The starting design is a 122-residue nanobody modelled against an ArsR/SmtB family metalloregulator, a transcription factor from Pseudomonadota. All structures and binding outcomes described here are computed, and none has been measured. Residues are numbered sequentially along each chain, not by an antibody scheme.

Target sequence: MGALTDRERAHETARFLKVLANENRLMVLCSLNDGELTVGALHQRVPLSQSALSQHLAVLRREGFVITRREAQTIYYRIAEPRVHQLMPVVCDLFSDPT

Starting nanobody: QVQLQESGGGSVQAGGSLTLSCAASGYSFEDQTFGWFRQAPGKENEGVAAIGRFSFFTTYADSVKGRFTISRDNAKDTVYLRMNSLKPEDTAIYYCASWDIDLDTDKVYDYWGQGTQVTVSS

Backbone model:
Amino acid sequence: MGALTDRERAHETARFLKVLANENRLMVLCSLNDGELTVGALHQRVPLSQSALSQHLAVLRREGFVITRREAQTIYYRIAEPRVHQLMPVVCDLFSDPT
Amino acid sequence: QVQLQESGGGSVQAGGSLTLSCAASGYSFEDQTFGWFRQAPGKENEGVAAIGRFSFFTTYADSVKGRFTISRDNAKDTVYLRMNSLKPEDTAIYYCASWDIDLDTDKVYDYWGQGTQVTVSS
Repeated sequence: MGALTDRERAHETARFLKVLANENRLMVLCSLNDGELTVGALHQRVPLSQSALSQHLAVLRREGFVITRREAQTIYYRIAEPRVHQLMPVVCDLFSDPT
Repeated sequence: QVQLQESGGGSVQAGGSLTLSCAASGYSFEDQTFGWFRQAPGKENEGVAAIGRFSFFTTYADSVKGRFTISRDNAKDTVYLRMNSLKPEDTAIYYCASWDIDLDTDKVYDYWGQGTQVTVSS
């Protein structure tokens, strides 16, 4: 296995951006910018049914964007992927312009 | 059809090491995301590690970070989990899994191996 070609890198970058190119997943990730949240806390911040939220969280988890931890009966979600950590503050600030 | 077969499980003393292997066959190996999951007695299935297509990302559960390493060898169609500094709480059945997501529909397609037992004695 050699180094990735430019085309392979572009393909994976486009897929990374496609995961982000969903308004519901963007709202979830922006809610997680400042730290981990429970599913209940996410549900208060994102206007989705619980089943729809769970589906988007499953996509984010399976693409490596978020991970979970369990504390007793509570599950917390947090951003795991370093590039998501770097990108989301910028992206979310652009959409949160107070002017 | 993707088929996954784990191997390398067994018994080891605490502090020891094991490497699990997951041989994959079916569709193009390099186009798949792989992960290792484990289920300890009386506990829910938990994700341990994942590796993206072309190793573009790796993730680890907090409980194994720094001790476990996931890797893939596209020439051998095999995913590995190198487990160092093993603890009794790592005792579980370990499953290899593969998945893809259709980002137009967000439908997840996943495949699972049969599992391999890892037992860590104190």

The nanobody sits on a largely helical surface, mainly through CDR2 and CDR3. In CDR3, W99, I101 and L103 together cover target R15, V19, V59, R62 and E63, while D100, D106 and D110 form salt bridges with target R15, R25 and R62, respectively. In CDR2, R53 pairs with target E12 and E63, F54 and F56 lie against target L4 and E12, and F57 rests on target E63 and G64. Framework residues E44 and D62 pair with target R70 and R78. Each trial mutates the best design so far, called the reference, and is compared with it.

Trial 1 makes F54G and S55R in CDR2, and the result is a predicted loss. Glycine removes the ring that lay against target L4, E8 and E12, while arginine replaces a serine with no stable contact. The mutant cannot be placed reliably on the target, so neither mutation can be singled out. The starting design remains the reference.

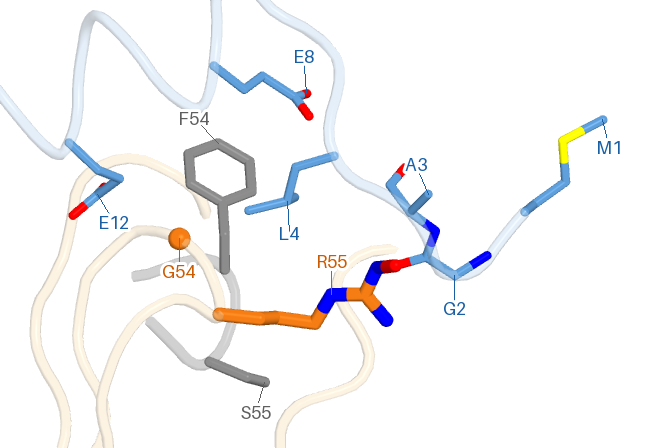
F54G and S55R are shown near target L4, E8 and E12, with old side chains in gray, new ones in orange and target residues in blue. Here and below, any dashes link polar atoms that lie close in one sampled model; the text goes by what most predictions agree on, which may be fewer bonds.

Trial 2 pairs G52Y with F54G and gives a predicted gain. Binder G52 had no lasting contact, whereas the tyrosine lies against target E63 and G64. Binder G54 only grazes target E12. The pose shifts, and binder F57 leaves target E63 and reaches A80, E81 and P82, while binder F56 loses target E12 and binder D62 loses its salt bridge. The added aromatic packing may outweigh what is given up, although the two mutations are not separated. Both are carried forward.

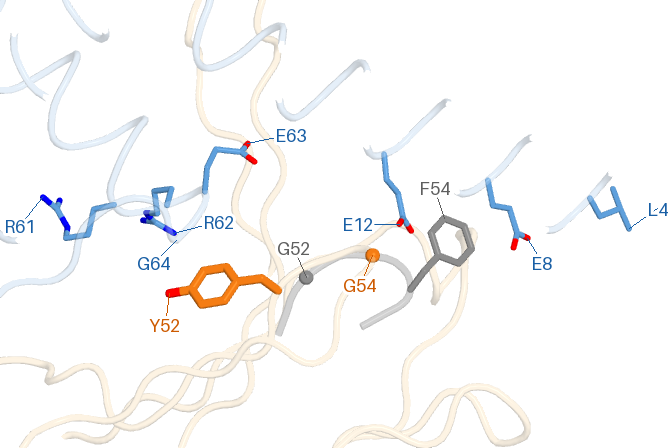
G52Y and F54G are shown with target L4, E8, E12 and R61 through G64.

Trial 3 introduces S28T and T33Y in CDR1, a pair disfavored by the calculation. Binder position 28 makes no steady contact with either side chain. Binder T33 only brushed target R62, while Y33 hydrogen bonds to target R15 and E63 and rests against the latter. Binder R53 also gains packing on target E12. These added contacts do not explain the loss, and the pair is dropped.

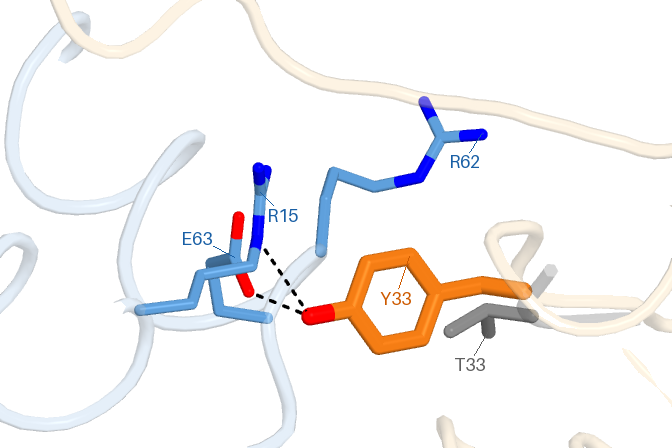
T33Y is shown beside target R15, R62 and E63.

Trial 4 combines T33Y with I101V and D110Y in CDR3, and the set is expected to help. Binder Y33 again hydrogen bonds to target R15 and E63, and lies against R62 and E63. Binder V101 keeps the isoleucine's backbone hydrogen bond to target R15 and its packing on V59, R62 and E63. At binder position 110, a salt bridge to target R62 gives way to tyrosine packing, which can suit arginine's long chain and flat charged end.

Elsewhere, binder Y52 gains a hydrogen bond to the backbone of target R61, binder T105 gains a backbone hydrogen bond to target Q55, and binder D62 regains target R78. Target R15 loses its packing with binder R53 and its salt bridge with binder D100. This trial cannot divide the credit among the three mutations, and all enter the reference.

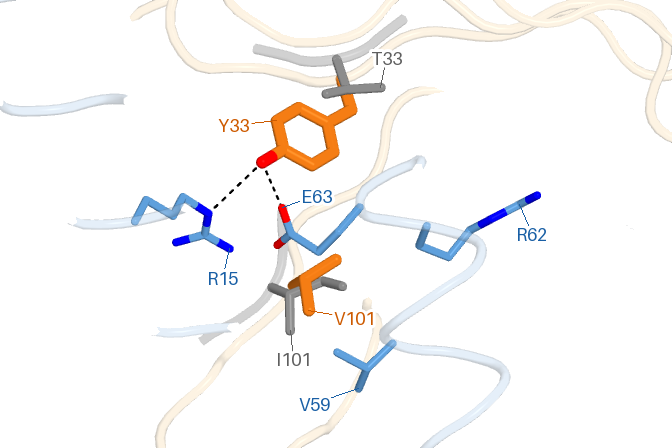
I101V and T33Y are shown with target R15, V59, R62 and E63.

Trial 5, T59S in CDR2, is expected to hurt. In the reference, the threonine rests on target I67, which the serine hardly reaches. The hydrogen bond from binder Y52 to the backbone of target R61 also disappears. Threonine's methyl group probably supplies a useful nonpolar contact with the isoleucine, and T59 is retained.

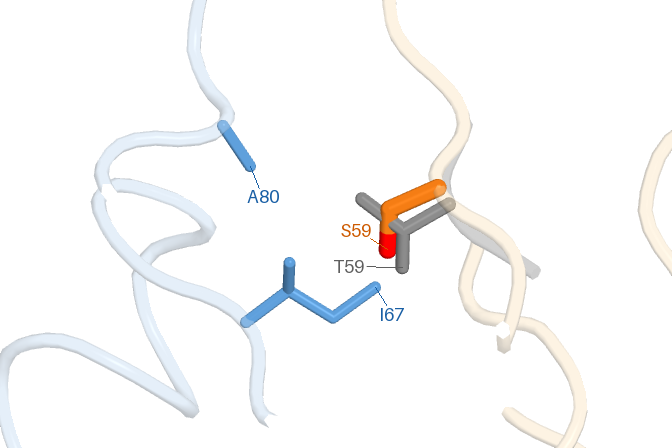
T59S is shown near target I67 and A80.

Trial 6 applies the reversion V101I alone and yields a predicted loss. Both side chains contact target V59, R62 and E63, and the backbone hydrogen bond to target R15 persists. Binder R53 regains packing on target R15, but binder Y52 loses its bond to target R61. Valine is thus preferred in this background and stays, perhaps because the extra carbon of isoleucine alters how the neighboring loops seat.

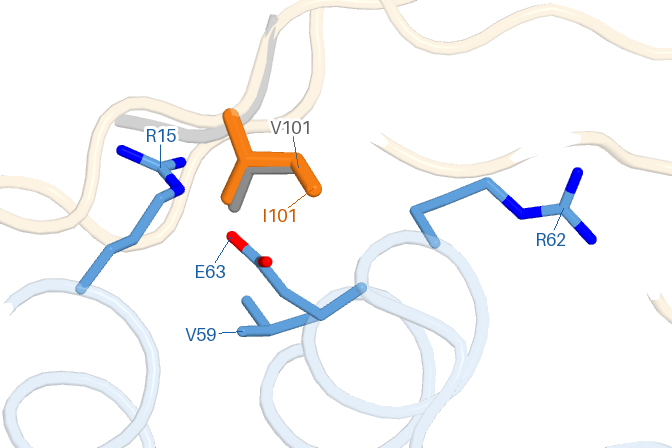
V101I is shown among target R15, V59, R62 and E63.

Trial 7 tests Y52W with Y110H, and the calculation strongly disfavors it. No reliable pose emerges, so only the old contacts offer clues. Tryptophan is bulkier than binder Y52, which fits against target E63 and G64, and lacks its hydroxyl for bonding to the R61 backbone. Histidine offers target R62 a smaller, more polar ring. Either change could be responsible, and both tyrosines stay.

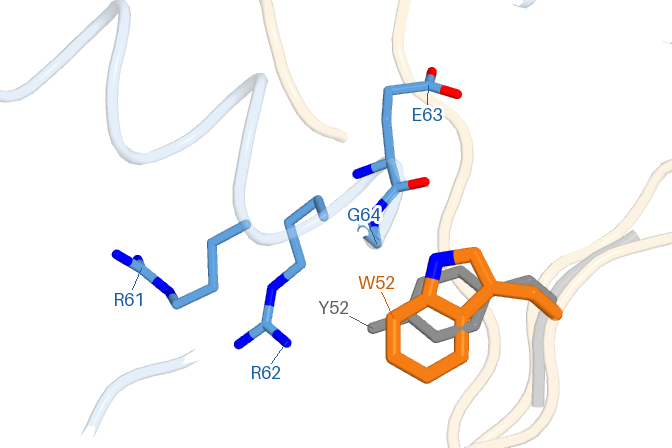
Y52W is shown alongside target R61, R62, E63 and G64.

Trial 8 makes Y33L, S55R and V108A, with a large predicted loss. Leucine cannot reproduce the hydrogen bonds from binder Y33 to target R15 and E63, and alanine shortens a CDR3 side chain that lay against target A58 and R62. Binder S55 had no steady contact to lose. Lost bonding and packing are plausible causes, but the mutant's placement is too uncertain to confirm them. The reference is unchanged.

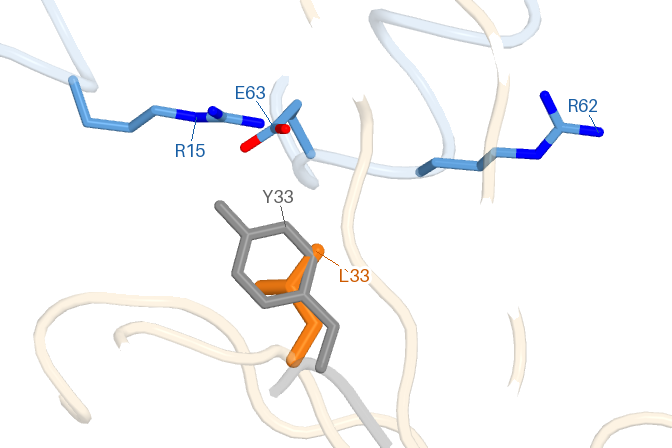
Y33L is shown with target R15, R62 and E63.

Trial 9, F56Y in CDR2, leaves the prediction about the same. The phenylalanine touches target L4, whereas the more polar tyrosine finds no consistent partner. This suggests that the L4 contact contributes little in the current pose. The reference keeps F56.

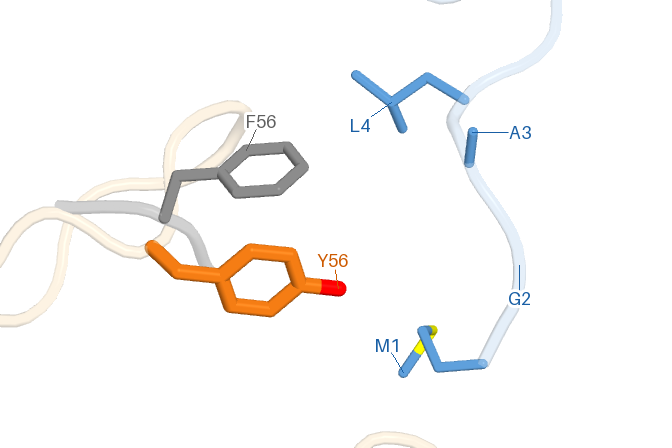
F56Y is shown near target M1, G2, A3 and L4.

Trial 10 brings R53Y and G54Q into CDR2 and is expected to hurt substantially. Binder R53 packs against target E12 and forms a salt bridge with it, although it also lies near the like charge of target R15. Tyrosine removes that charge, and glutamine adds bulk where glycine had no stable contact. The loop may depend on the salt bridge or on glycine's flexibility, but without a dependable pose the cause stays open. Neither mutation is kept.

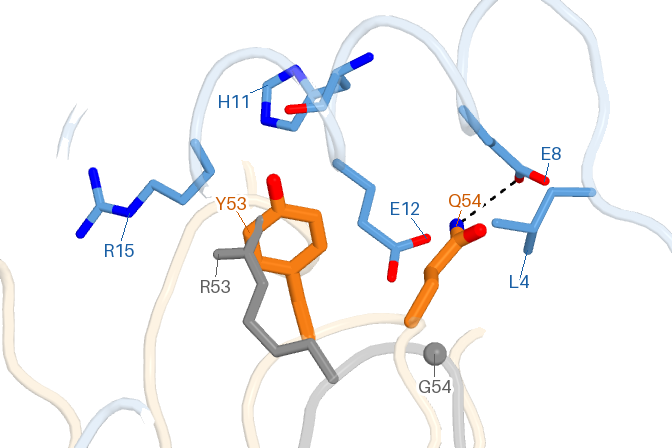
R53Y and G54Q are shown with target L4, E8, H11, E12 and R15.

Trial 11 changes only L103I in CDR3 and produces a large predicted loss. The leucine lies across target R15, K18 and V19 on one helix, while the isoleucine keeps K18 and V19 but loses R15. The two are isomers of similar hydrophobicity, so shape is the likely cause: branching next to the backbone may keep isoleucine from covering the same stretch of helix. L103 remains.

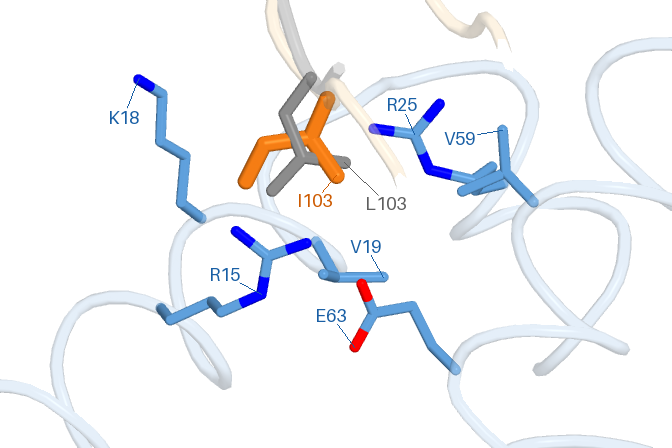
L103I is shown with nearby target residues, including R15, K18 and V19.

Trial 12, D100Y in CDR3, is favored by the calculation. Neither side chain has a steady target contact, the aspartate having lost its salt bridge in trial 4. The only contact change is the loss of the hydrogen bond from binder Y33 to target R15, which does not explain the gain. An effect on loop shape or on the charge of this acidic loop is possible. D100Y joins the reference.

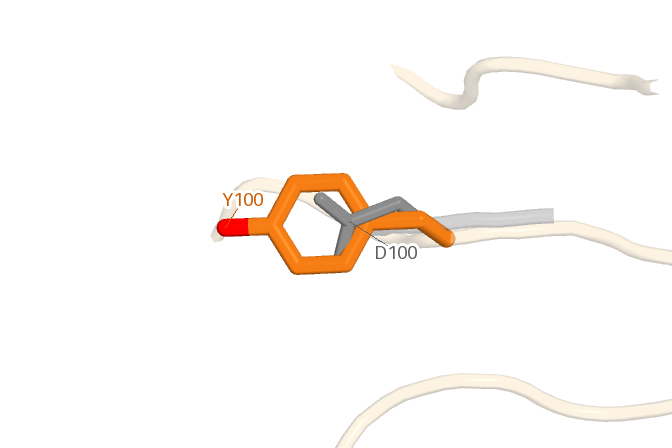
D100Y is shown with no target residue close enough to be drawn.

Trial 13 examines S55R alone, and the predicted effect is neutral. The serine makes a backbone hydrogen bond to target E12. The arginine instead forms salt bridges with target E63 and E81, bonds to the E63 backbone, and meets target R83 through packing and a backbone hydrogen bond. Binder F56 also picks up target L4. Repulsion from R83 and the cost of ordering a long side chain may offset these additions. S55 stays, and the result suggests that S55R alone need not account for the losses in trials 1 and 8.

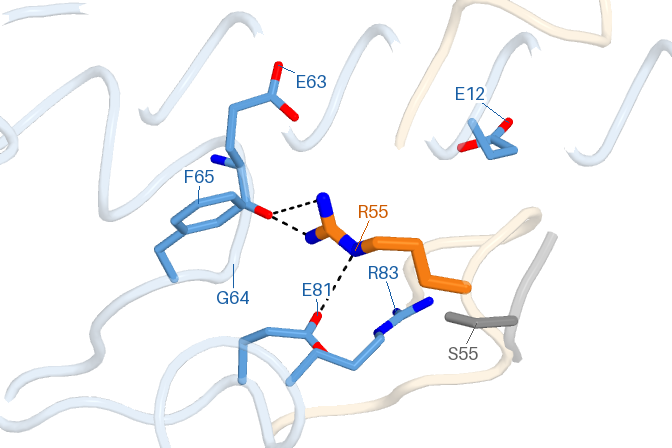
S55R is shown among target E12, E63, E81 and R83.

Trial 14 combines Y52L, R53Y and D104N, a set that is strongly disfavored in the calculation. Binder L52 gives up the tyrosine's contacts with target R61, E63 and G64 and merely skims E12. Binder N104 loses the aspartate's salt bridge to target K18, and binder F57 loses target A80. Binder R53 only grazes target H11 and E12 in this reference, and Y53 makes no steady contact. The lost contacts point toward positions 52 and 104, though neither is isolated. The set is discarded.

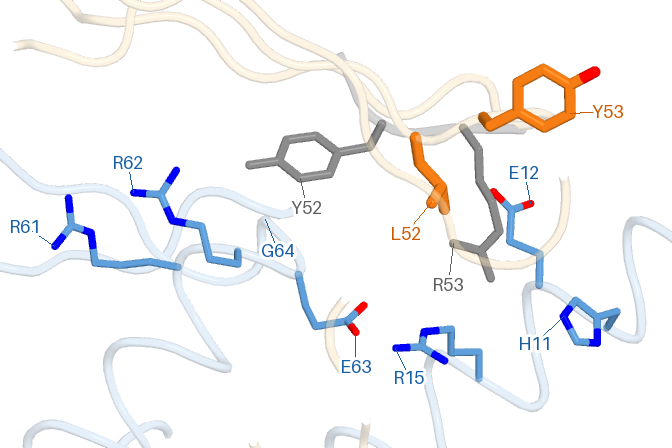
Y52L and R53Y are shown with target H11, E12, R15 and R61 through G64.

Trial 15 makes E30D in CDR1 and F57I in CDR2, for a predicted loss. The shorter aspartate no longer reaches target H11. Binder F57 spans target G64, A80, E81 and P82, of which isoleucine retains only E81. A broad ring probably covers this loop surface better, although either mutation could contribute. The reference keeps E30 and F57.

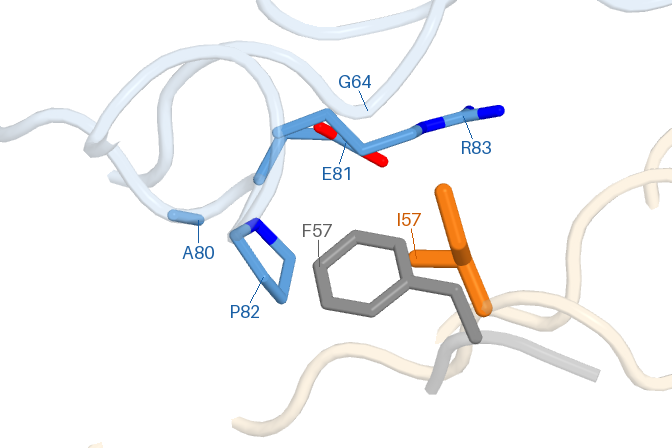
F57I is shown beside target G64, A80, E81, P82 and R83.

Trial 16 applies Y52G, V101I and L103I, and a large loss is predicted. Glycine removes the side chain that engaged target R61, E63 and G64, while the isoleucines reshape residues that both contacted target R15. The mutant has no trustworthy pose, but the outcome agrees with the separate losses for V101I and L103I. None of the three is adopted.

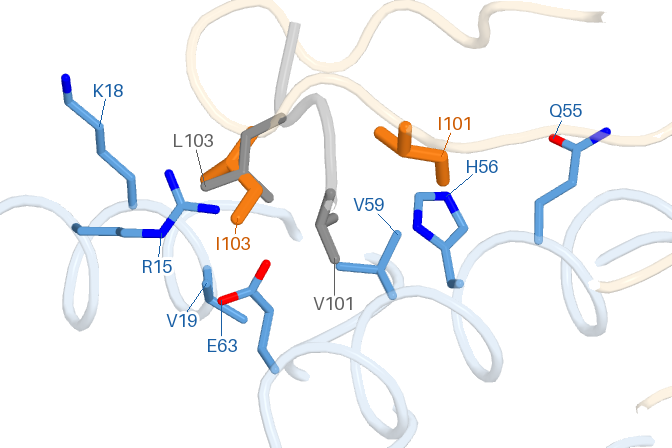
L103I and V101I are shown with target R15, K18, V19, V59 and E63.

The best design overall is the reference established in trial 12, which carries T33Y, G52Y, F54G, D100Y, I101V and D110Y. It represents a large predicted gain over the start, and its interface is modelled with moderate confidence.

Final nanobody: QVQLQESGGGSVQAGGSLTLSCAASGYSFEDQYFGWFRQAPGKENEGVAAIYRGSFFTTYADSVKGRFTISRDNAKDTVYLRMNSLKPEDTAIYYCASWYVDLDTDKVYYYWGQGTQVTVSS

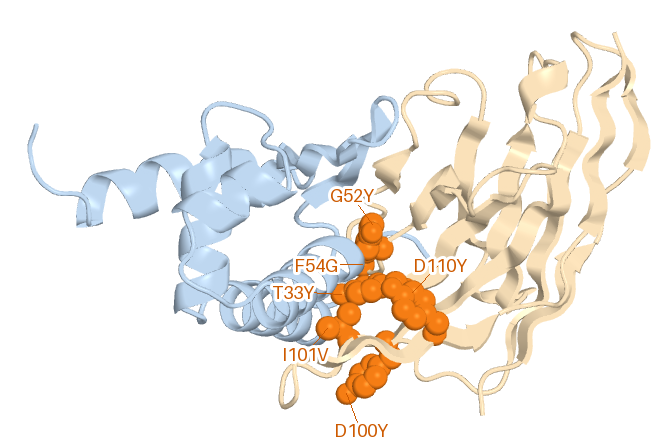
The final complex is shown with the target in pale blue, the binder in pale orange and side chains that differ from the start as orange spheres.

For this target, the predictions favor a binder that covers the helical surface around target R15, V19, V59, R62 and E63 with closely fitted nonpolar side chains. The clearest preferences are leucine at binder position 103 and valine at 101, along with threonine at 59 against target I67. Aromatic binder residues surround this core: Y33 at target E63, Y52 at target R61, E63 and G64, W99 and Y110 at target R62, and F57 over target A80 to P82. Support for these comes from modelled contacts and combined mutations, so their individual value is less certain. Binder D31, D62, D104 and D106 supply acidic partners for target R15, R78, K18 and R25, respectively, while tyrosine is favored over an unpaired aspartate at binder position 100.

The predictions argue against isoleucine at binder positions 101 or 103, serine at 59, and combinations that replace Y52 or remove the rings at 33 or 57. Both combinations containing R53Y also fare poorly. Binder positions 55 and 56 tolerate the single mutations tried, but extra salt bridges from position 55 bring no predicted advantage, whereas small changes of shape in the nonpolar core are expected to weaken binding.